Scientist: Which part of the target does this binder cover?

Colleague: The target is a PilZ domain-containing protein from Spirochaetota. The antibody, a heavy-chain and light-chain variable pair, covers a surface that is partly greasy and partly charged. Target Ala40, Leu41, Pro42, Tyr43 and Ile45 supply the greasy part. Around them sit acidic Asp19, Glu47 and Glu73, basic Lys34, Arg71 and Lys74, and the broad ring of Trp72.

Scientist: These are the sequences, with residues numbered straight along each chain.
Target: MSEHRMEPRNQGYAKTIMDSRPGYLRNLTEEGCKIVTVSALPYSIGEILTFQILPDETSGLDRMTVTAELRWEKKDGPYFVYGFLISNFASENDREIYFKLVTQYNRA
Starting antibody: VH: QVQLQQSGAELAKPGASVNLSCKASGYTFTYYPMHWVKQRPGQGLEWIGYIYPGEDVDSYNQQFKDKATLTADKSSSTAYMQLSRLTYEDSSVYYCARLNYSRSNVKGPDHVWGTGTTVTVSS VL: DVLMTQIPLSLPVSLGDQASISCRSSQNSVDDGRKNLLEWYLQKPGQSPKLLIYKLSNRFSGVPDRFSGSGSGTDFTLKISRVEAEDLGVYYCFQKFEMQRTFGSGTKLEIK

Predicted starting complex, target first:
Amino acid sequence: MSEHRMEPRNQGYAKTIMDSRPGYLRNLTEEGCKIVTVSALPYSIGEILTFQILPDETSGLDRMTVTAELRWEKKDGPYFVYGFLISNFASENDREIYFKLVTQYNRA
Amino acid sequence: QVQLQQSGAELAKPGASVNLSCKASGYTFTYYPMHWVKQRPGQGLEWIGYIYPGEDVDSYNQQFKDKATLTADKSSSTAYMQLSRLTYEDSSVYYCARLNYSRSNVKGPDHVWGTGTTVTVSS
Amino acid sequence: DVLMTQIPLSLPVSLGDQASISCRSSQNSVDDGRKNLLEWYLQKPGQSPKLLIYKLSNRFSGVPDRFSGSGSGTDFTLKISRVEAEDLGVYYCFQKFEMQRTFGSGTKLEIK
Repeated sequence: MSEHRMEPRNQGYAKTIMDSRPGYLRNLTEEGCKIVTVSALPYSIGEILTFQILPDETSGLDRMTVTAELRWEKKDGPYFVYGFLISNFASENDREIYFKLVTQYNRA
Repeated sequence: QVQLQQSGAELAKPGASVNLSCKASGYTFTYYPMHWVKQRPGQGLEWIGYIYPGEDVDSYNQQFKDKATLTADKSSSTAYMQLSRLTYEDSSVYYCARLNYSRSNVKGPDHVWGTGTTVTVSS
Repeated sequence: DVLMTQIPLSLPVSLGDQASISCRSSQNSVDDGRKNLLEWYLQKPGQSPKLLIYKLSNRFSGVPDRFSGSGSGTDFTLKISRVEAEDLGVYYCFQKFEMQRTFGSGTKLEIK
């Protein structure tokens, strides 16, 4: 039995919503993020997408809207993994929230 | 100007391996996947897979996962495909290609194919 | 595995004719219908393939407006309103389904 498990955290992983399609934010940096889904997304590599990131409610962070370019995709067992490069945020406030989220995700 | 320069023709015996190269210029090599496509003489096109050099992510057509190995050298902006355990059915032209576009861009990203490398498998 | 079947295999035309090329997918892509990633390519003799249509119906840069793409579900069509000599060659449809990518069997557009 193969099981894809996200890393343990004090807080749950952030969710993502793209055109009403759910995903989970697996990894992020200031420049990009990896998103995992259970169903394949219908986008092309090179496509620029605007979507929401919804941090876990215990994070203390509000949702934010990012614009990112799809750079790669790969199947990982039963899951679909997507690499995005962030190109913009809906506002400076959204950018600040995102960077706080990066810090929360990267705590040792 | 985006260009994909492919290595020269290859002649190999059945059972051998060959390495094909595709040198990219005119864009940032690490930003987009490099695709590989097979075309047998007088026949159609088959997608082999791609390598995303920025993070060394590869993705394969299942039919080719035991035939082709895709790699990239970021310092030379060159993608490579190794074909292993050659048979006569591997005799083909092999293209590298950058196959992307943007949904919102009237002048989308360049869509570029190499000129192809002919591989001939002959005893 | 997705199989993309093109009809006809060969399409003889006279210059100035309308031409219609069909492509059928063995997999239902209705979940991807609104974001259909169907592309059309032309390969002229001795050349690499060139993109004509992306995302079902969008003409790539520099492609004449006599080319149009349409379709839904598993059935797709490329139309050429007035065939010119430069349009001769082999046409391929191309579809992404769950990270796999498949070219159609090809349709040769040639002079009668």

Colleague: One caution: the structures and the effect of every mutation are inferred by computer modelling, not measured. Each trial alters the best design so far, and a variant replaces it only if predicted to bind better.

Scientist: Trial 1. Suppose someone swapped in heavy-chain Tyr101Phe + light-chain Leu37Ile + light-chain Arg101Gly. Tyr101 hydrogen-bonds to target Ser44, Leu37 packs against Tyr43, and Arg101 forms a salt bridge with Glu73. Would that be a predicted upgrade?

Colleague: No, a large predicted downgrade, so the starting design stays. The model finds no reliable placement for the variant, so its new contacts can't be read. One likely factor is that glycine has no charge to offer Glu73.

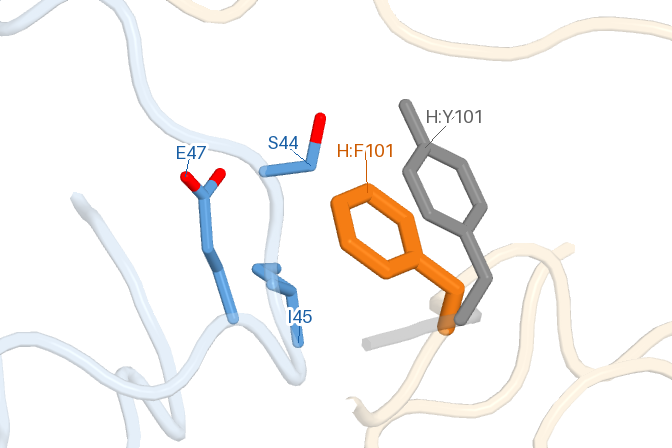
Heavy-chain Tyr101Phe, old side chain gray and new one orange, near target Ser44, Ile45 and Glu47 in blue. Here and below, any dashes link polar atoms that lie close in one sampled model; a bond that most other predictions lack is treated as absent in the text.

Scientist: Trial 2. Tell me what heavy-chain Tyr50Ala + heavy-chain Asp58Gln + light-chain Lys35Trp does to predicted affinity. Tyr50 packs on Ile45 and hydrogen-bonds to the backbone of Glu73. Asp58 forms a salt bridge with Lys74, and its backbone hydrogen-bonds there too. Lys35 pairs with Asp19 and lies on Pro42 and Tyr43.

Colleague: Lowers it, by prediction, and the starting design stays. The modelled antibody shifts; Ala50 and Trp35 have no steady contact, and Gln58 only grazes Lys74. Probably alanine is too small and nonpolar to replace tyrosine's packing and hydrogen bond.

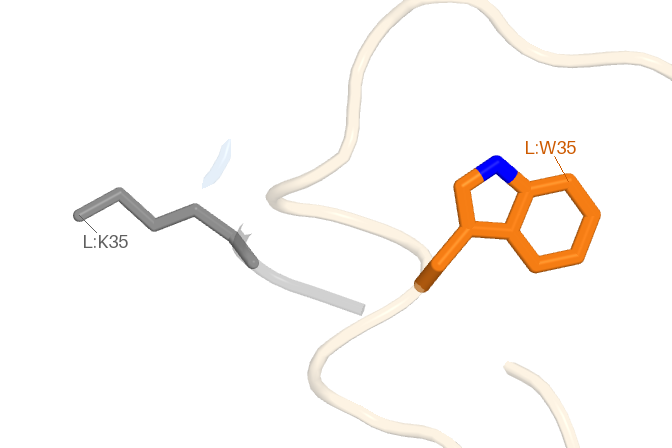
Light-chain Lys35Trp, with the old binder laid onto the new pose; no target residue is close enough to be drawn.

Scientist: Trial 3 is heavy-chain Asp58Glu + heavy-chain Ser104His + light-chain Lys96Ile. Asp58 has the Lys74 contacts just described, and Ser104 brushes Ile48. Lys96 forms a salt bridge with Glu73 and hydrogen-bonds to the backbone of Tyr43. Is the variant predicted to bind better or worse than the best design so far?

Colleague: Neither; predicted binding looks about equal, and the starting design stays. Glu58 and Ile96 keep only marginal contacts, and His104 is no closer than serine was. Heavy-chain Asn100 gains a hydrogen bond to the backbone of Gly46, and Tyr101 gains one between backbones with Ile45. Those gains may offset the losses.

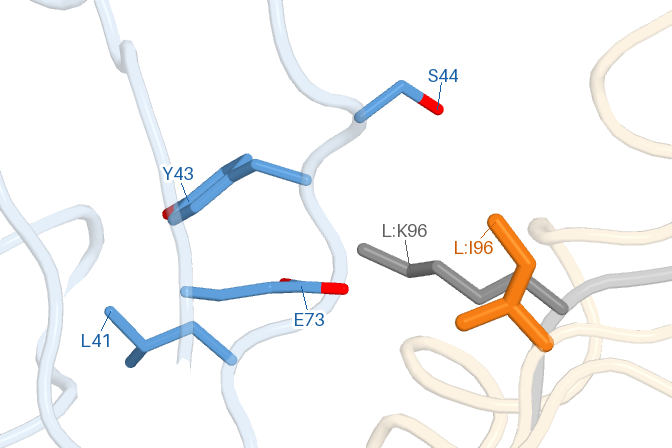
Light-chain Lys96Ile, with target Leu41, Tyr43, Ser44 and Glu73.

Scientist: Trial 4. Is predicted binding diminished in the heavy-chain Val106Ser + light-chain Gly33Lys + light-chain Leu37Val variant? Val106 and Gly33 have no steady contact, while Leu37 packs on Tyr43.

Colleague: No; it is enhanced in the prediction, and this variant becomes the best design so far. The contacts don't explain why: Ser106 and Lys33 touch nothing steadily, and Val37 only skims Ser44.

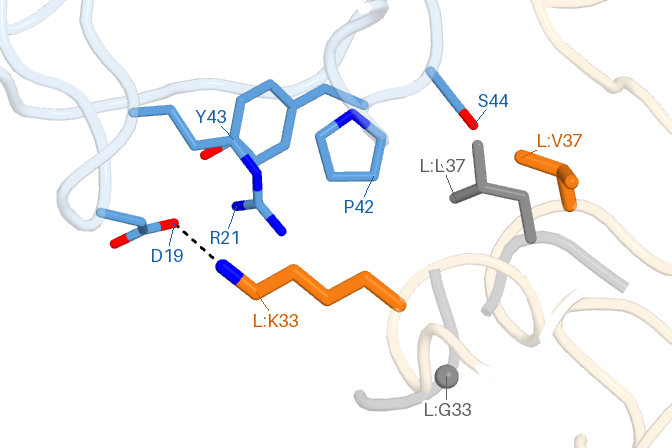
Light-chain Leu37Val and Gly33Lys, with target Asp19, Arg21, Pro42, Tyr43 and Ser44.

Scientist: Trial 5. In what direction, if any, would heavy-chain Glu55Gln + Ser59Arg + Asn105Leu move predicted binding? Glu55 forms a salt bridge with Lys34 and packs on and hydrogen-bonds to Trp72. Ser59 barely reaches Glu73, and Asn105 has no steady contact.

Colleague: Downward, and by a lot in the prediction, so the trial 4 design stays. No dependable pose emerges. A plausible contributor is that glutamine is neutral and can't form the salt bridge with Lys34.

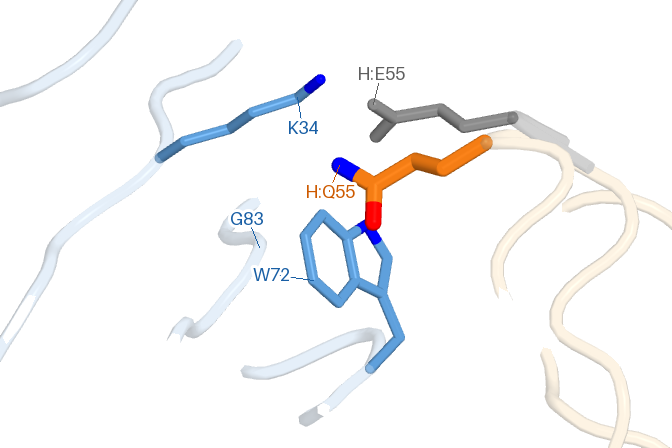
Heavy-chain Glu55Gln laid onto the earlier design's pose, with target Lys34, Trp72 and Gly83.

Scientist: Trial 6 is heavy-chain Ser104Arg + light-chain Arg34Trp + light-chain Val37Leu. Ser104 has no steady contact, Arg34 packs on Pro42, and Val37 just meets Ser44. Would you expect this to loosen the binder's hold?

Colleague: No, the predicted hold tightens, and this becomes the best design so far. Trp34 now covers Ala40, Leu41 and Pro42, while Leu37 packs on Pro42, Tyr43 and Ser44. Arg104 pairs with Glu69, though it sits near the like charge of Arg71. Larger nonpolar side chains probably suit this greasy patch, but the trial doesn't separate the three mutations.

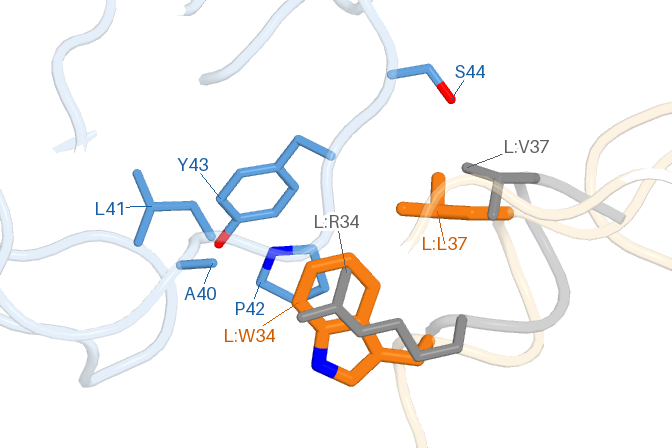
Light-chain Arg34Trp and Val37Leu, with target Ala40, Leu41, Pro42, Tyr43 and Ser44.

Scientist: Trial 7. Suppose someone swapped in heavy-chain Tyr50Ile + heavy-chain Asn100Tyr + light-chain Leu37Tyr. Tyr50 still holds Ile45 and the Glu73 backbone, Asn100 grazes Ile45 and Gly46, and Leu37 has the packing just described. A predicted upgrade?

Colleague: No, a predicted downgrade; the trial 6 design stays. Tyr37 keeps its packing and adds hydrogen bonds to Glu47 and the backbone of Pro42, but Ile50 and Tyr100 have no steady contact. Isoleucine can't make tyrosine's side-chain hydrogen bond, which may outweigh the gains at 37.

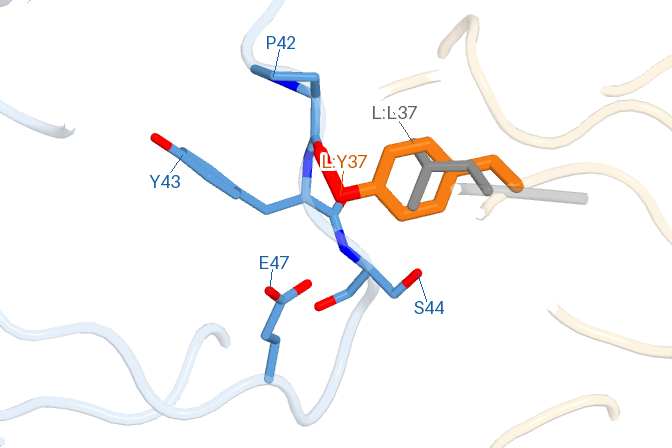
Light-chain Leu37Tyr, with target Pro42, Tyr43, Ser44 and Glu47.

Scientist: Trial 8. What does heavy-chain Tyr32Ser + heavy-chain Lys107Tyr + light-chain Glu98Lys do to predicted affinity? Tyr32 barely meets Glu69, Lys107 has no steady contact, and Glu98 packs on Ala40 and Phe80.

Colleague: Raises it, by prediction, making this the best design so far. Yet Ser32 and Tyr107 make no steady contact, and Lys98 keeps Ala40 but not Phe80. The contacts leave the gain unexplained.

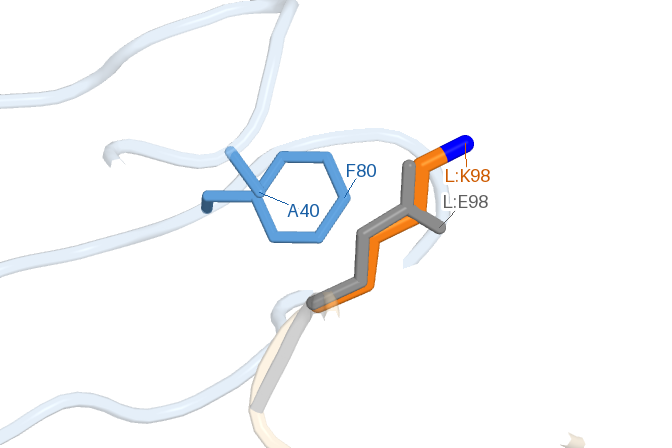
Light-chain Glu98Lys, with target Ala40 and Phe80.

Scientist: Trial 9 is heavy-chain Tyr101Leu + light-chain Lys33Leu + light-chain Leu37Phe. Tyr101 packs on Ser44. Lys33 now forms a salt bridge with Asp19 and packs on Pro42 and Tyr43, which Leu37 also covers. Better or worse than the best design so far, as predicted?

Colleague: Worse in the prediction, so the trial 8 design stays. Phe37 packs well and adds Ser44, but Leu101 only nears Ile45 and Leu33 keeps just Pro42. Leucine has no charge for Asp19, a likely part of the loss.

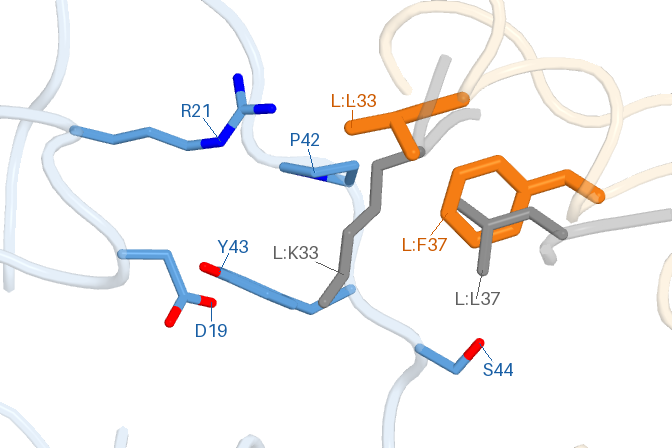
Light-chain Leu37Phe and Lys33Leu, with target Asp19, Arg21, Pro42, Tyr43 and Ser44.

Scientist: Trial 10. Is predicted binding diminished in the heavy-chain Pro33Asp + heavy-chain Arg104Lys + light-chain Arg101Asn variant? Pro33 packs on Ile45, Arg104 no longer has a steady contact, and light-chain Arg101 pairs with Glu73.

Colleague: Yes, greatly diminished in the prediction; the trial 8 design stays. The pose shifts. Asp33 gains a salt bridge with Arg71, but Asn101 has no steady contact and Lys104 merely approaches Arg95. Neutral asparagine can't replace arginine's salt bridge with Glu73, which may contribute.

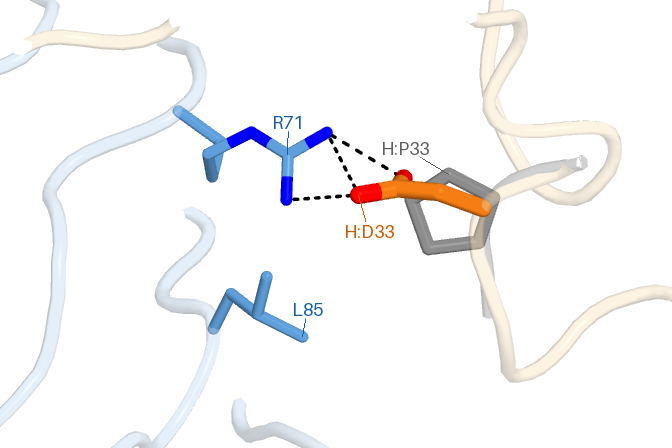
Heavy-chain Pro33Asp, with the old binder laid onto the new pose, near target Arg71 and Leu85.

Scientist: Trial 11. In what direction, if any, would heavy-chain Tyr31Ser + Asn100Ser + Arg103Ser move predicted binding? Tyr31 packs on Arg71, Asn100 skims Ile45, and Arg103 packs on Glu47.

Colleague: No clear direction; it stays put in the prediction, and the trial 8 design is kept. Ser31 barely meets Arg71 and Ser103 loses Glu47, while Ser100 packs on Ile45. Perhaps that contact compensates.

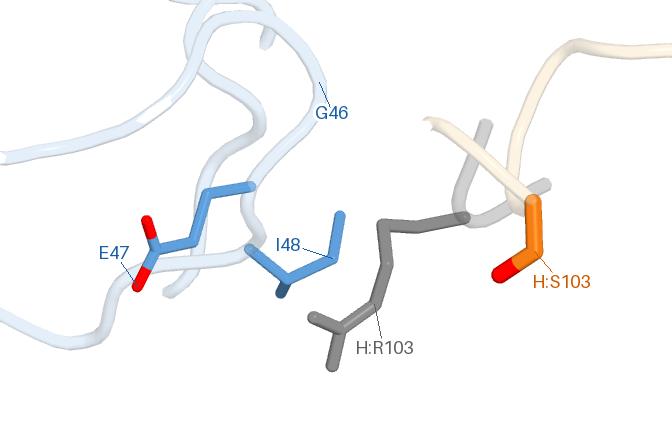
Heavy-chain Arg103Ser, with target Gly46, Glu47 and Ile48.

Scientist: Trial 12 is heavy-chain Tyr52Phe + heavy-chain Ser59Asn + light-chain Lys96Ser. Tyr52 packs on Arg71 and Trp72 and hydrogen-bonds to Arg71. Ser59 grazes Glu73, and Lys96 still holds Glu73 and the Tyr43 backbone. Would you expect a looser hold?

Colleague: Yes, far looser by prediction; the trial 8 design stays. Phe52 keeps the packing but not the hydrogen bond, Asn59 changes little, and Ser96 has no steady contact. Phenylalanine lacks the hydroxyl, a probable factor alongside the loss at 96.

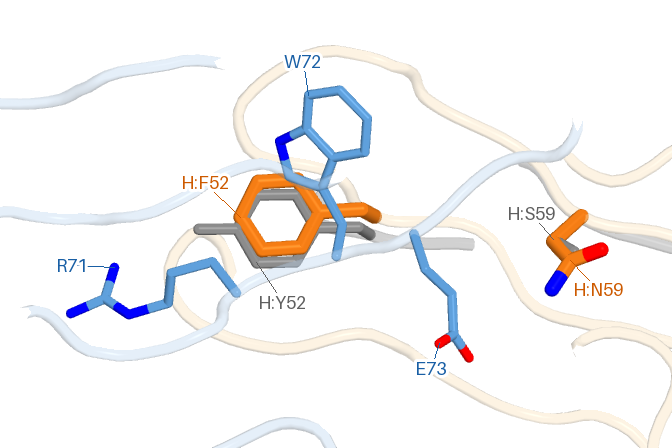
Heavy-chain Tyr52Phe and Ser59Asn, with target Arg71, Trp72 and Glu73.

Scientist: Trial 13. Suppose someone swapped in heavy-chain Ser32Tyr + heavy-chain Arg104Ser + light-chain Trp34Arg. Neither heavy-chain residue has a steady contact, while Trp34 covers Ala40, Leu41 and Pro42. A predicted upgrade?

Colleague: No, a large predicted downgrade, and the trial 8 design stays. Arg34 and Ser104 make no steady contact, Tyr32 only brushes Glu69, and neighbouring Lys33 loses Pro42 and Tyr43. Charged arginine is probably a poorer match than tryptophan for the greasy patch.

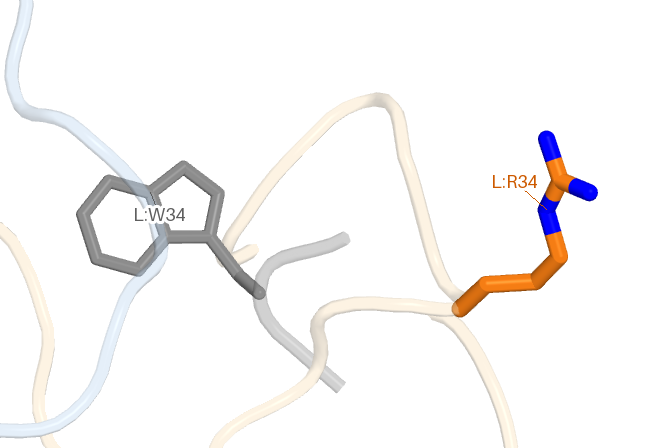
Light-chain Trp34Arg, with the old binder laid onto the new pose; no target residue is close enough to be drawn.

Scientist: Trial 14. What does heavy-chain Tyr52Asn + heavy-chain Glu55Arg + light-chain Leu37Ile do to predicted affinity? Tyr52 holds Arg71 and Trp72, Glu55 packs on and hydrogen-bonds to Trp72, and Leu37 packs on Pro42 and Tyr43.

Colleague: Lowers it, greatly, in the prediction, with no trustworthy pose to read. Asparagine has no aromatic ring to lay against Trp72, which may be part of the reason.

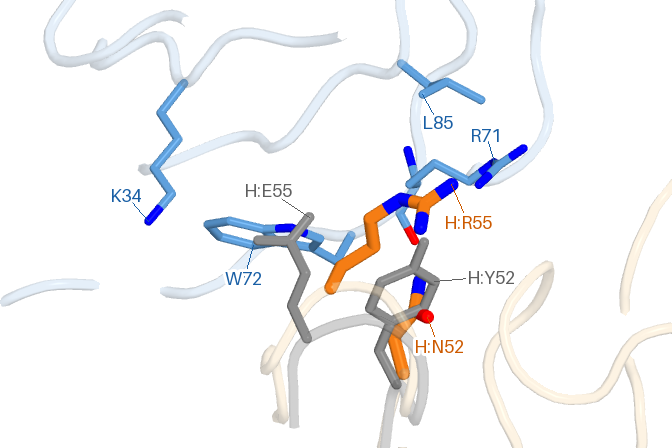
Heavy-chain Glu55Arg and Tyr52Asn laid onto the earlier design's pose, with target Lys34, Arg71, Trp72 and Leu85.

Scientist: So which design finishes ahead?

Colleague: The trial 8 design, predicted to bind far better than the starting one.
Final antibody: VH: QVQLQQSGAELAKPGASVNLSCKASGYTFTYSPMHWVKQRPGQGLEWIGYIYPGEDVDSYNQQFKDKATLTADKSSSTAYMQLSRLTYEDSSVYYCARLNYSRRNSYGPDHVWGTGTTVTVSS VL: DVLMTQIPLSLPVSLGDQASISCRSSQNSVDDKWKNLLEWYLQKPGQSPKLLIYKLSNRFSGVPDRFSGSGSGTDFTLKISRVEAEDLGVYYCFQKFKMQRTFGSGTKLEIK

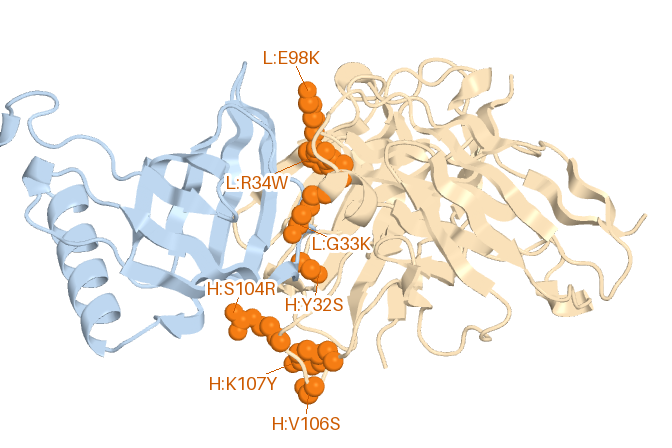
The whole final complex, target pale blue and binder pale orange, with side chains that differ from the start as orange spheres.

Scientist: What does this target want from a binder?

Colleague: The predictions favor a large aromatic at light-chain 34 over Ala40, Leu41 and Pro42; tryptophan arrives in a gain, and reverting it to arginine accompanies a large loss. Beside it, they favor lysine at 33, facing Asp19, and leucine at 37, though phenylalanine and tyrosine there also pack well and were only tried alongside other changes.

On the heavy chain, they favor tyrosine at 50 and 52, and glutamate at 55 by Trp72 and Lys34. Every replacement tried there came with a predicted loss. Tyrosine at 101 and proline at 33 also look worth keeping.

Light-chain Arg101 suits acidic Glu73, and both neutral replacements came with large losses. Lys96 is less certain: isoleucine appeared in a neutral trial, serine in a poor one. Heavy-chain 58 tolerated glutamate, and 31 and 103 tolerated serine.

So avoid stripping charge opposite Glu73 or Asp19, putting arginine on the greasy patch, or trimming the heavy-chain tyrosines. Since mutations came in threes, these are leanings, not isolated effects, and whether any of these designs really binds is unknown.